The binder covers a largely helical face of an HD-GYP domain-containing protein from Paenibacillaceae, along with a neighbouring loop. Exposed leucines and methionines lie there among charged and polar side chains. The binder is a 117-residue nanobody, numbered sequentially rather than by an antibody scheme. All structures and outcomes here are computed predictions, and no binding has been measured.

Target: MKDEWYLELLLQLLKKDATTYEHSLRVGKLCEIMAGHLNLDEKEAKHLIHGGYLHDIGKIHIPEDILKKDSTLTKEEWKMMQTHALLGSEMMCKYVSIDQEILEVIQFHHERWNGKGYPCGLSQNEIPKLARICGILDSFDSMVSIRPYCQSKTFAEAKEELVLCSGTQFDKEYVDIFIRWSASFEEVYLPQKIHK

Starting nanobody: EVQLVESGGGLVQPGGSLRLSCVGSGRGSDFSIMGWYRQAPGQEPEFLARISILGETEYADSVKGRFTISRDLAKSTVYLQMDYLKPEDTAVYYCNAGYFLLKKEAWGQGTQVTVSS

Modelled complex:
Amino acid sequence: MKDEWYLELLLQLLKKDATTYEHSLRVGKLCEIMAGHLNLDEKEAKHLIHGGYLHDIGKIHIPEDILKKDSTLTKEEWKMMQTHALLGSEMMCKYVSIDQEILEVIQFHHERWNGKGYPCGLSQNEIPKLARICGILDSFDSMVSIRPYCQSKTFAEAKEELVLCSGTQFDKEYVDIFIRWSASFEEVYLPQKIHK
Amino acid sequence: EVQLVESGGGLVQPGGSLRLSCVGSGRGSDFSIMGWYRQAPGQEPEFLARISILGETEYADSVKGRFTISRDLAKSTVYLQMDYLKPEDTAVYYCNAGYFLLKKEAWGQGTQVTVSS
Repeated sequence: MKDEWYLELLLQLLKKDATTYEHSLRVGKLCEIMAGHLNLDEKEAKHLIHGGYLHDIGKIHIPEDILKKDSTLTKEEWKMMQTHALLGSEMMCKYVSIDQEILEVIQFHHERWNGKGYPCGLSQNEIPKLARICGILDSFDSMVSIRPYCQSKTFAEAKEELVLCSGTQFDKEYVDIFIRWSASFEEVYLPQKIHK
Repeated sequence: EVQLVESGGGLVQPGGSLRLSCVGSGRGSDFSIMGWYRQAPGQEPEFLARISILGETEYADSVKGRFTISRDLAKSTVYLQMDYLKPEDTAVYYCNAGYFLLKKEAWGQGTQVTVSS
């Protein structure tokens, strides 16, 4: 990634919570892979990839004791955590010429196909396409990533979960594409080999 | 379904103060912007104040210096502190909320504020 206009924001996210920063980088990479499999044109691919890198940027404004909590959030803490979607889109809209499609990924990546998501409770095709795609990739990363306080899922378990939630949480069309090309997404999590 | 419920209205003498509250509830109650309007009988609705999720505020000239808007994100609540109330402030006060990137908004049912001796 070689884009200066949001590098400082990502660095602020890193300073706030390294786990969220690393998650955001992986989701951006997953979005890049998906854009290739979908044969998105250059503009739409850029919207998905940048939306993926920035989807959690609103967490800069979430109090650290909530963001880094290692136990179940209270109802009020959860309500505060949910605001990262709107905080992210609203803080990013102040940057000159940011495309609305990027803001849509940030704001709506937690909407659910069945309308039980947030912030707006959008359902089905009311949810922007790129946000529906990002939501799948975001969930996959959350399931398979190593966390100190959570049991991570294997790739097989995570794929099974995506299929089980197809048509409820997720858009079946994009789950099917993810599953078809799952080996390419799983490569994001393989150790990098060092050459002599 | 999202709902907005106002409270804190009532009768107050000129020069007095009231604090209005508006609580959002239900699915979709994460609003990007919340605010207050008022309408006296036979009058057009008047914008009073709004506050963004980032805490940025805007006030109508008619209430600057007398009214203060604030919000509590964890409780999905917006407040309007009204000081130095005048008979001209008598109206039904409405809470309003909307979503960034959507042309959807929600309105409360309104709360009556009456300023008279």

At the outset, CDR1 lies by the target's K79 and K116–G121 loop, CDR2 covers its L86, L87 and E90, and CDR3 reaches its L103, Q107 and F108. Framework residues 73–76 meet the target's E76, K79 and M80. Each mutant is built on and compared with the reference, the best design so far. Replacements are always in the binder.

## Mutant 1: S32D

S32D in CDR1 ranks lower than the starting design. The serine only grazes the target's L86 and E90, while aspartate brings a negative charge close to that glutamate. Repulsion is a likely cause, and the binder's F100 also loses two contacts.

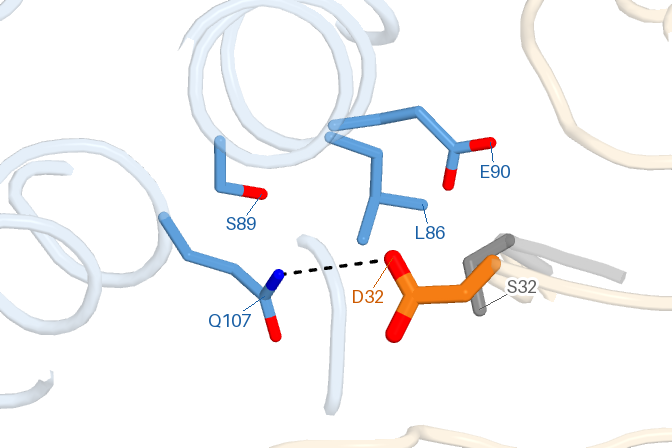
S32D near target L86 and E90, with the old side chain gray, the new one orange and target residues blue. Throughout, dashed lines are the polar contacts of just the one model drawn; the text follows the consensus of the predictions, so the two can differ.

## Mutant 2: I53R

With I53R in CDR2, the design ranks far lower. Isoleucine rests against the target's T83, L86, L87 and E90. The arginine mutant has no reliable predicted pose, so its contacts are unknown, but a long, charged side chain plausibly suits this leucine patch poorly.

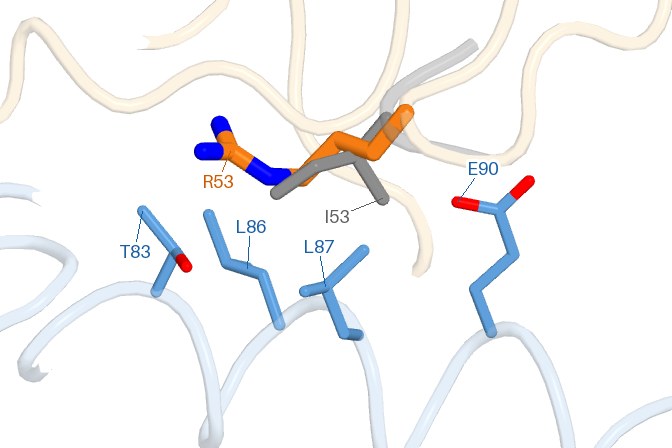
I53R with target T83, L86, L87 and E90.

## Mutant 3: D30L

D30L in CDR1 ranks higher and becomes the reference. Aspartate forms a salt bridge with the target's K79 and touches P119, whereas leucine nestles among K79, Q82, Y118 and P119. Broader packing may be worth more than an exposed ion pair, which competes with water. The binder's E56 also leaves the like-charged target E90, though S52 loses its hydrogen bond there.

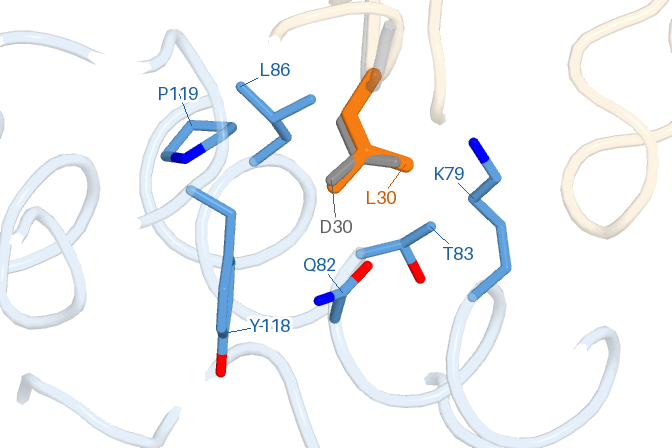
D30L among target K79, Q82, Y118 and P119.

## Mutant 4: F100L and K104N

F100L and K104N, both in CDR3, leave the ranking about level and are not kept. Leucine retains the phenylalanine's contacts with target S89 and C93 but not E90 or L103, and position 104 loses its faint touch on target C120. The aromatic ring seems dispensable, unless the two changes offset each other.

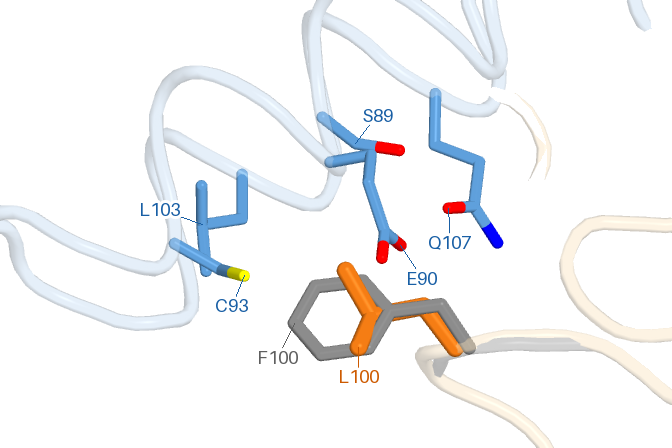
F100L beside target S89, E90, C93 and L103.

## Mutant 5: F31W and S32I

Combining F31W and S32I in CDR1 gives a design that ranks far lower. Tryptophan, like phenylalanine, only brushes the target's L86, while isoleucine now leans on it. CDR2 gains hydrogen bonds to target E90, and the binder's K75 and F100 each lose a contact. These mixed changes do not explain so large a drop.

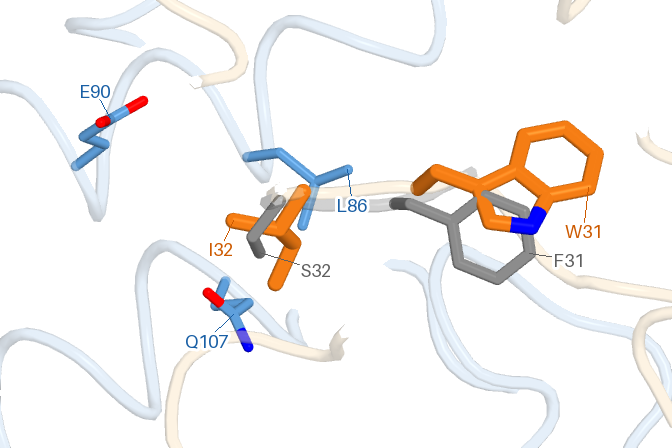
F31W and S32I near target L86 and E90.

## Mutant 6: G55K and F100N

The mutant carrying G55K in CDR2 and F100N in CDR3 ranks higher, and both replacements enter the reference. Asparagine trades the ring's packing against target S89, E90, C93 and L103 for hydrogen bonds to E90 and Q107, good partners for an amide. Position 55 makes no lasting contact before or after, though lysine could complement nearby acidic residues. Neither replacement can be credited alone.

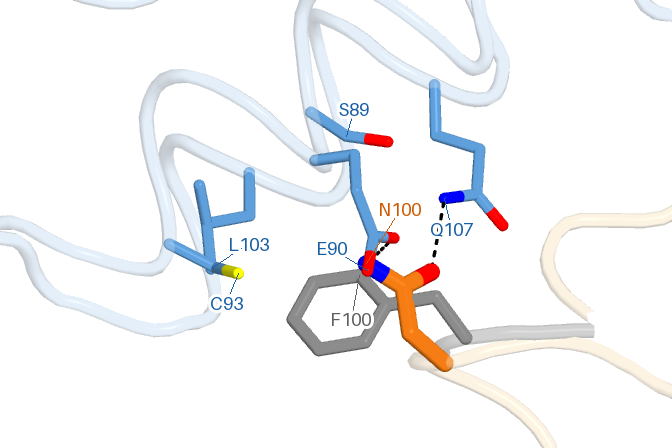
F100N with target S89, E90, C93, L103 and Q107.

## Mutant 7: F31I and L101I

F31I in CDR1 with L101I in CDR3 ranks far lower. Position 31 still hardly meets the target. Isoleucine at 101 keeps target L103, Q107 and F108 but loses E104, and the binder's N100 loses its bond to Q107. Branching next to the backbone may shift CDR3, or the missing ring at 31 may unsettle CDR1.

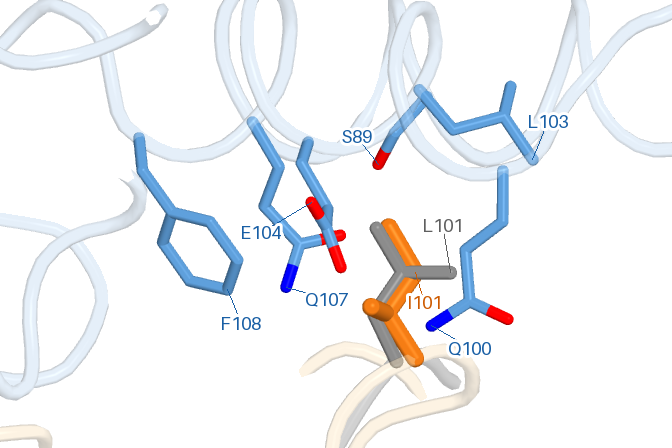
L101I against target L103, E104, Q107 and F108.

## Mutant 8: I53Y

I53Y ranks far below the reference. Tyrosine touches the same target residues as isoleucine, T83, L86, L87 and E90, but the binder's L54 loses target H61 and M91, and its L30 loses Q82. The larger ring probably pushes neighbouring side chains off the surface.

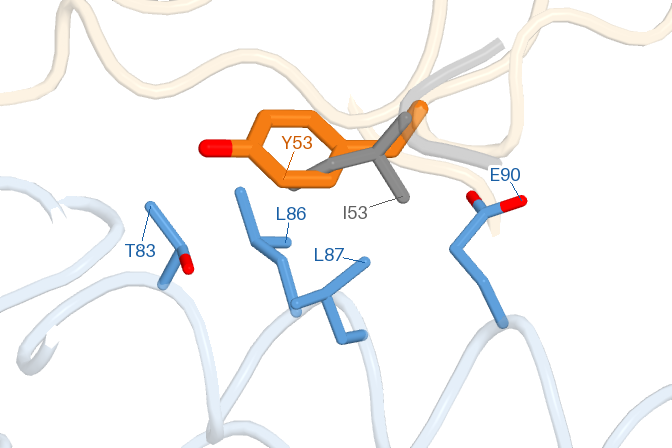
I53Y over target T83, L86, L87 and E90.

## Mutant 9: L54I and Y99G

Together, L54I in CDR2 and Y99G in CDR3 rank far lower. Isoleucine gives up the leucine's contacts with target H61 and M91, touching E90 and K94 instead. Glycine loses the tyrosine's contact with target C120 and may loosen CDR3, where N100 loses both hydrogen bonds. Either replacement could be responsible.

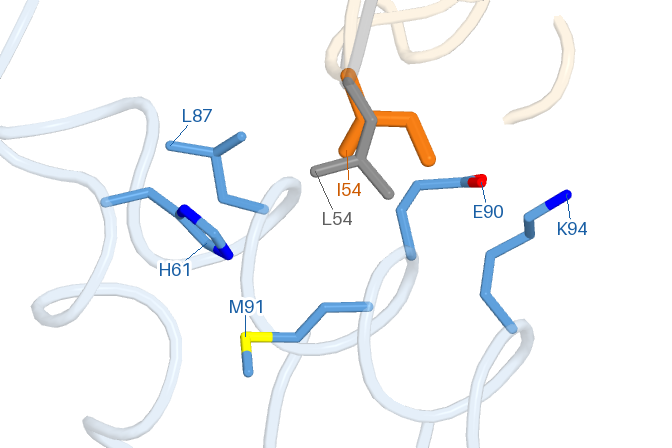
L54I near target H61, E90, M91 and K94.

## Mutant 10: F31D

On its own, F31D ranks far lower. Both side chains merely skim the target's L86, yet the binder's L30, I53 and S76 lose their contacts with target P119, T83 and K79, respectively. Such scattered effects suggest that phenylalanine supports the nanobody's own loop structure.

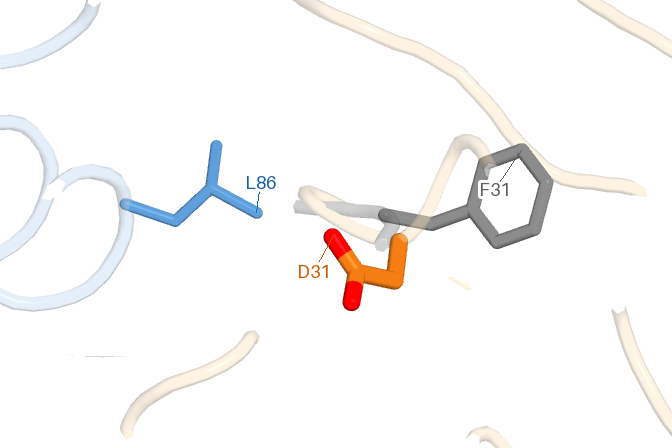
F31D beside target L86.

## Mutant 11: I53F and N100Y

The pairing of I53F and N100Y ranks far lower. Phenylalanine still covers target T83, L86 and L87, and its backbone bonds to E90. Tyrosine exchanges the asparagine's hydrogen bonds for packing against target C93 and L103. Framework residues 73–75 lose their contacts with target E76 and M80, as if the added bulk tilts the binder.

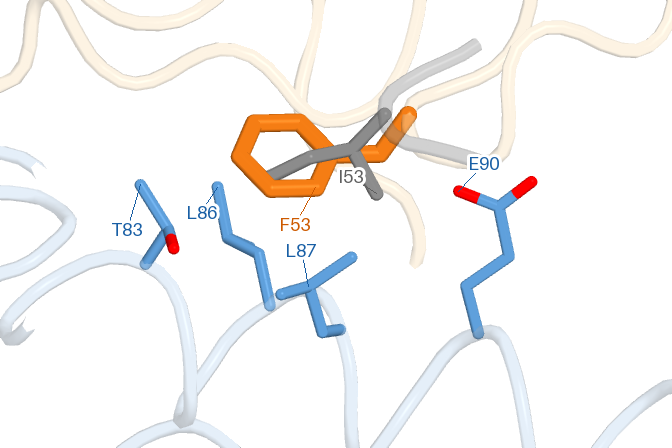
I53F over target T83, L86, L87 and E90.

## Mutant 12: S29D and L30H

S29D with L30H in CDR1 roughly ties, so the reference stands. Aspartate turns a slight touch on target K79 into a salt bridge. Histidine keeps most of the leucine's packing and hydrogen-bonds to target Q82, but loses Y118. The binder's I53 and N100 each lose a contact too, perhaps cancelling the polar gains.

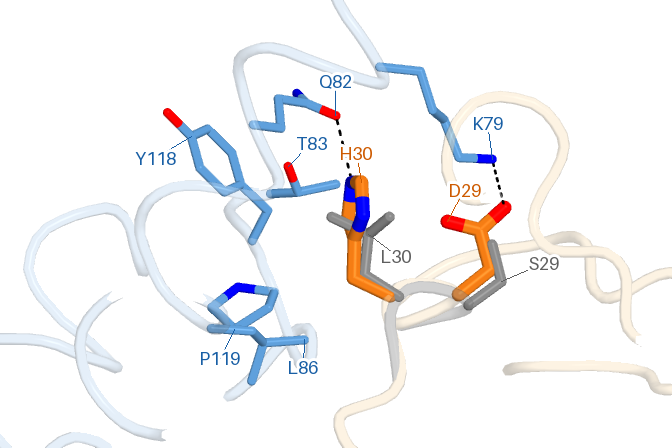
S29D and L30H near target K79, Q82, Y118 and P119.

## Mutant 13: L30R and S32T

A design with L30R and S32T ranks far lower. Arginine also bonds to target Q82 and loses Y118, but it places a positive charge beside K79. Threonine sits more firmly on target L86 than serine does. Charge repulsion is a reasonable suspect, although threonine may contribute.

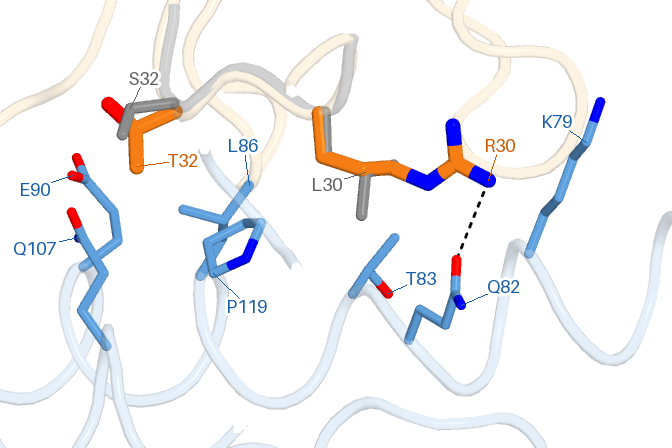
L30R and S32T with target K79, Q82, L86 and P119.

## Mutant 14: G28S and F31R

G28S and F31R in CDR1 rank far lower as a pair. Serine adds a hydrogen bond to the backbone of target C120, which glycine only grazes, and arginine remains marginal to L86. The binder's R27 and L30 lose target G121 and P119. This again fits a structural role for F31, though the glycine's flexibility may matter too.

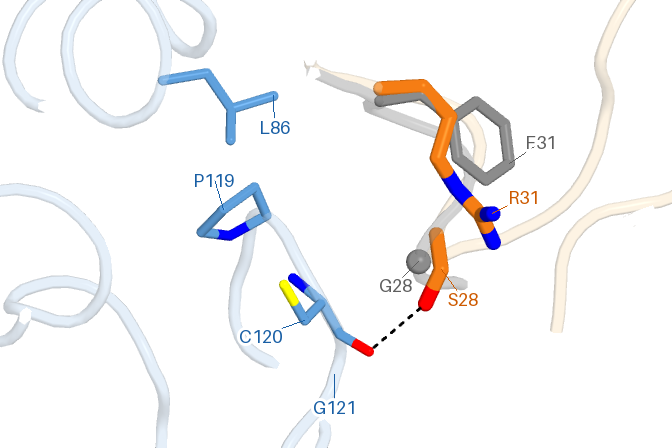
G28S and F31R near target L86, P119, C120 and G121.

## Mutant 15: S52K and I53V

With S52K and I53V in CDR2, the design ranks higher and takes over as the reference. Lysine lies against target E90, which serine scarcely reaches. Valine gives up T83 but keeps L86, L87 and E90, and the backbones of binder residues 53 and 54 now hydrogen-bond to E90, while N100 no longer does. A smaller side chain and a complementary charge may seat the loop better, but their shares cannot be separated.

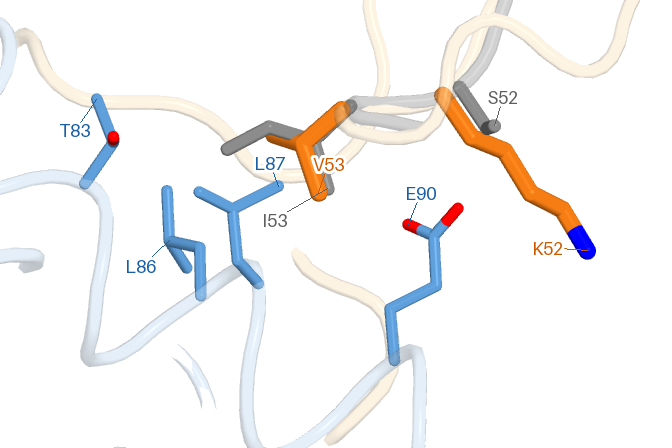
S52K and I53V with target T83, L86, L87 and E90.

## Mutant 16: L54Y

L54Y ranks far lower. Tyrosine keeps the leucine's packing against target H61, L87, E90 and M91 and adds a hydrogen bond to H61. However, the backbone bond to E90 disappears, and the binder's L73 leaves target M80. The ring may be too large for CDR2 to stay seated.

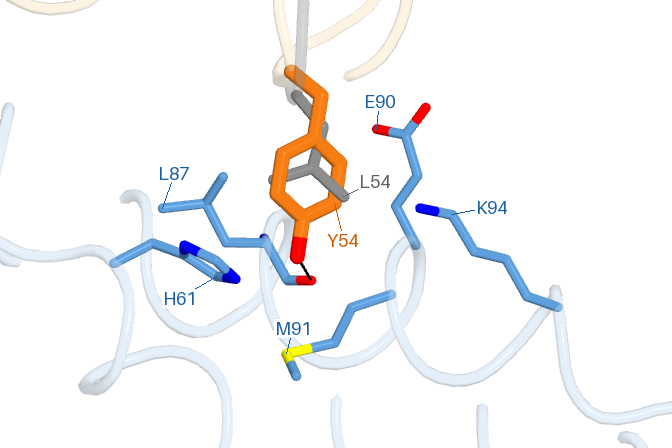
L54Y among target H61, L87, E90 and M91.

## The resulting design

Mutant 15 is the best overall. It carries D30L, S52K, I53V, G55K and F100N, ranks far higher than the start, and has a confidently predicted interface.

Final nanobody: EVQLVESGGGLVQPGGSLRLSCVGSGRGSLFSIMGWYRQAPGQEPEFLARIKVLKETEYADSVKGRFTISRDLAKSTVYLQMDYLKPEDTAVYYCNAGYNLLKKEAWGQGTQVTVSS

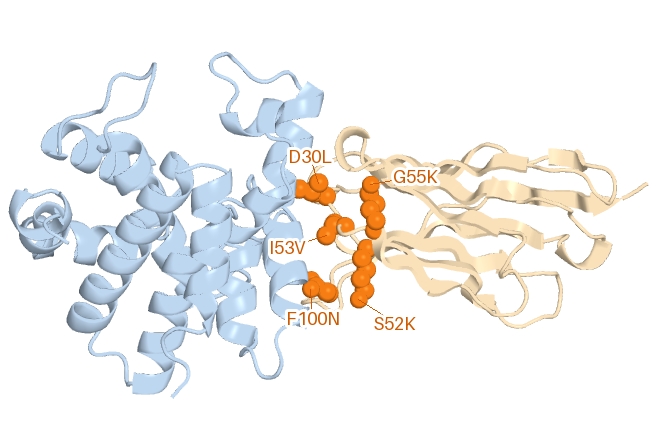
The final complex, with the target pale blue, the binder pale orange and side chains that differ from the start as orange spheres.

## What this target wants

The predictions favor aliphatic side chains along the target's helical face: binder L30 against Q82, T83, L86 and P119, valine or isoleucine at 53 over L86 and L87, and L54 reaching H61 and M91. Of these choices, D30L is the only gain shown in isolation. Target E90 is well served by CDR2 backbone hydrogen bonds and the binder's K52.

In CDR3, the favored design has a small amide at 100 for target Q107, leucines at 101 and 102 around target F108, and Y99 against the target's P119 and C120. Framework residues 73–76 hold the edge at target E76, K79 and M80.

The predictions argue for keeping the binder's F31 despite its slight contact, since every mutant lacking it ranks far lower. They disfavor aromatic rings at 53 and 54, arginine at 53, an acid at 32 beside target E90, and probably a positive charge at 30 beside target K79. A new hydrogen bond or salt bridge is no sure gain when existing contacts are lost with it.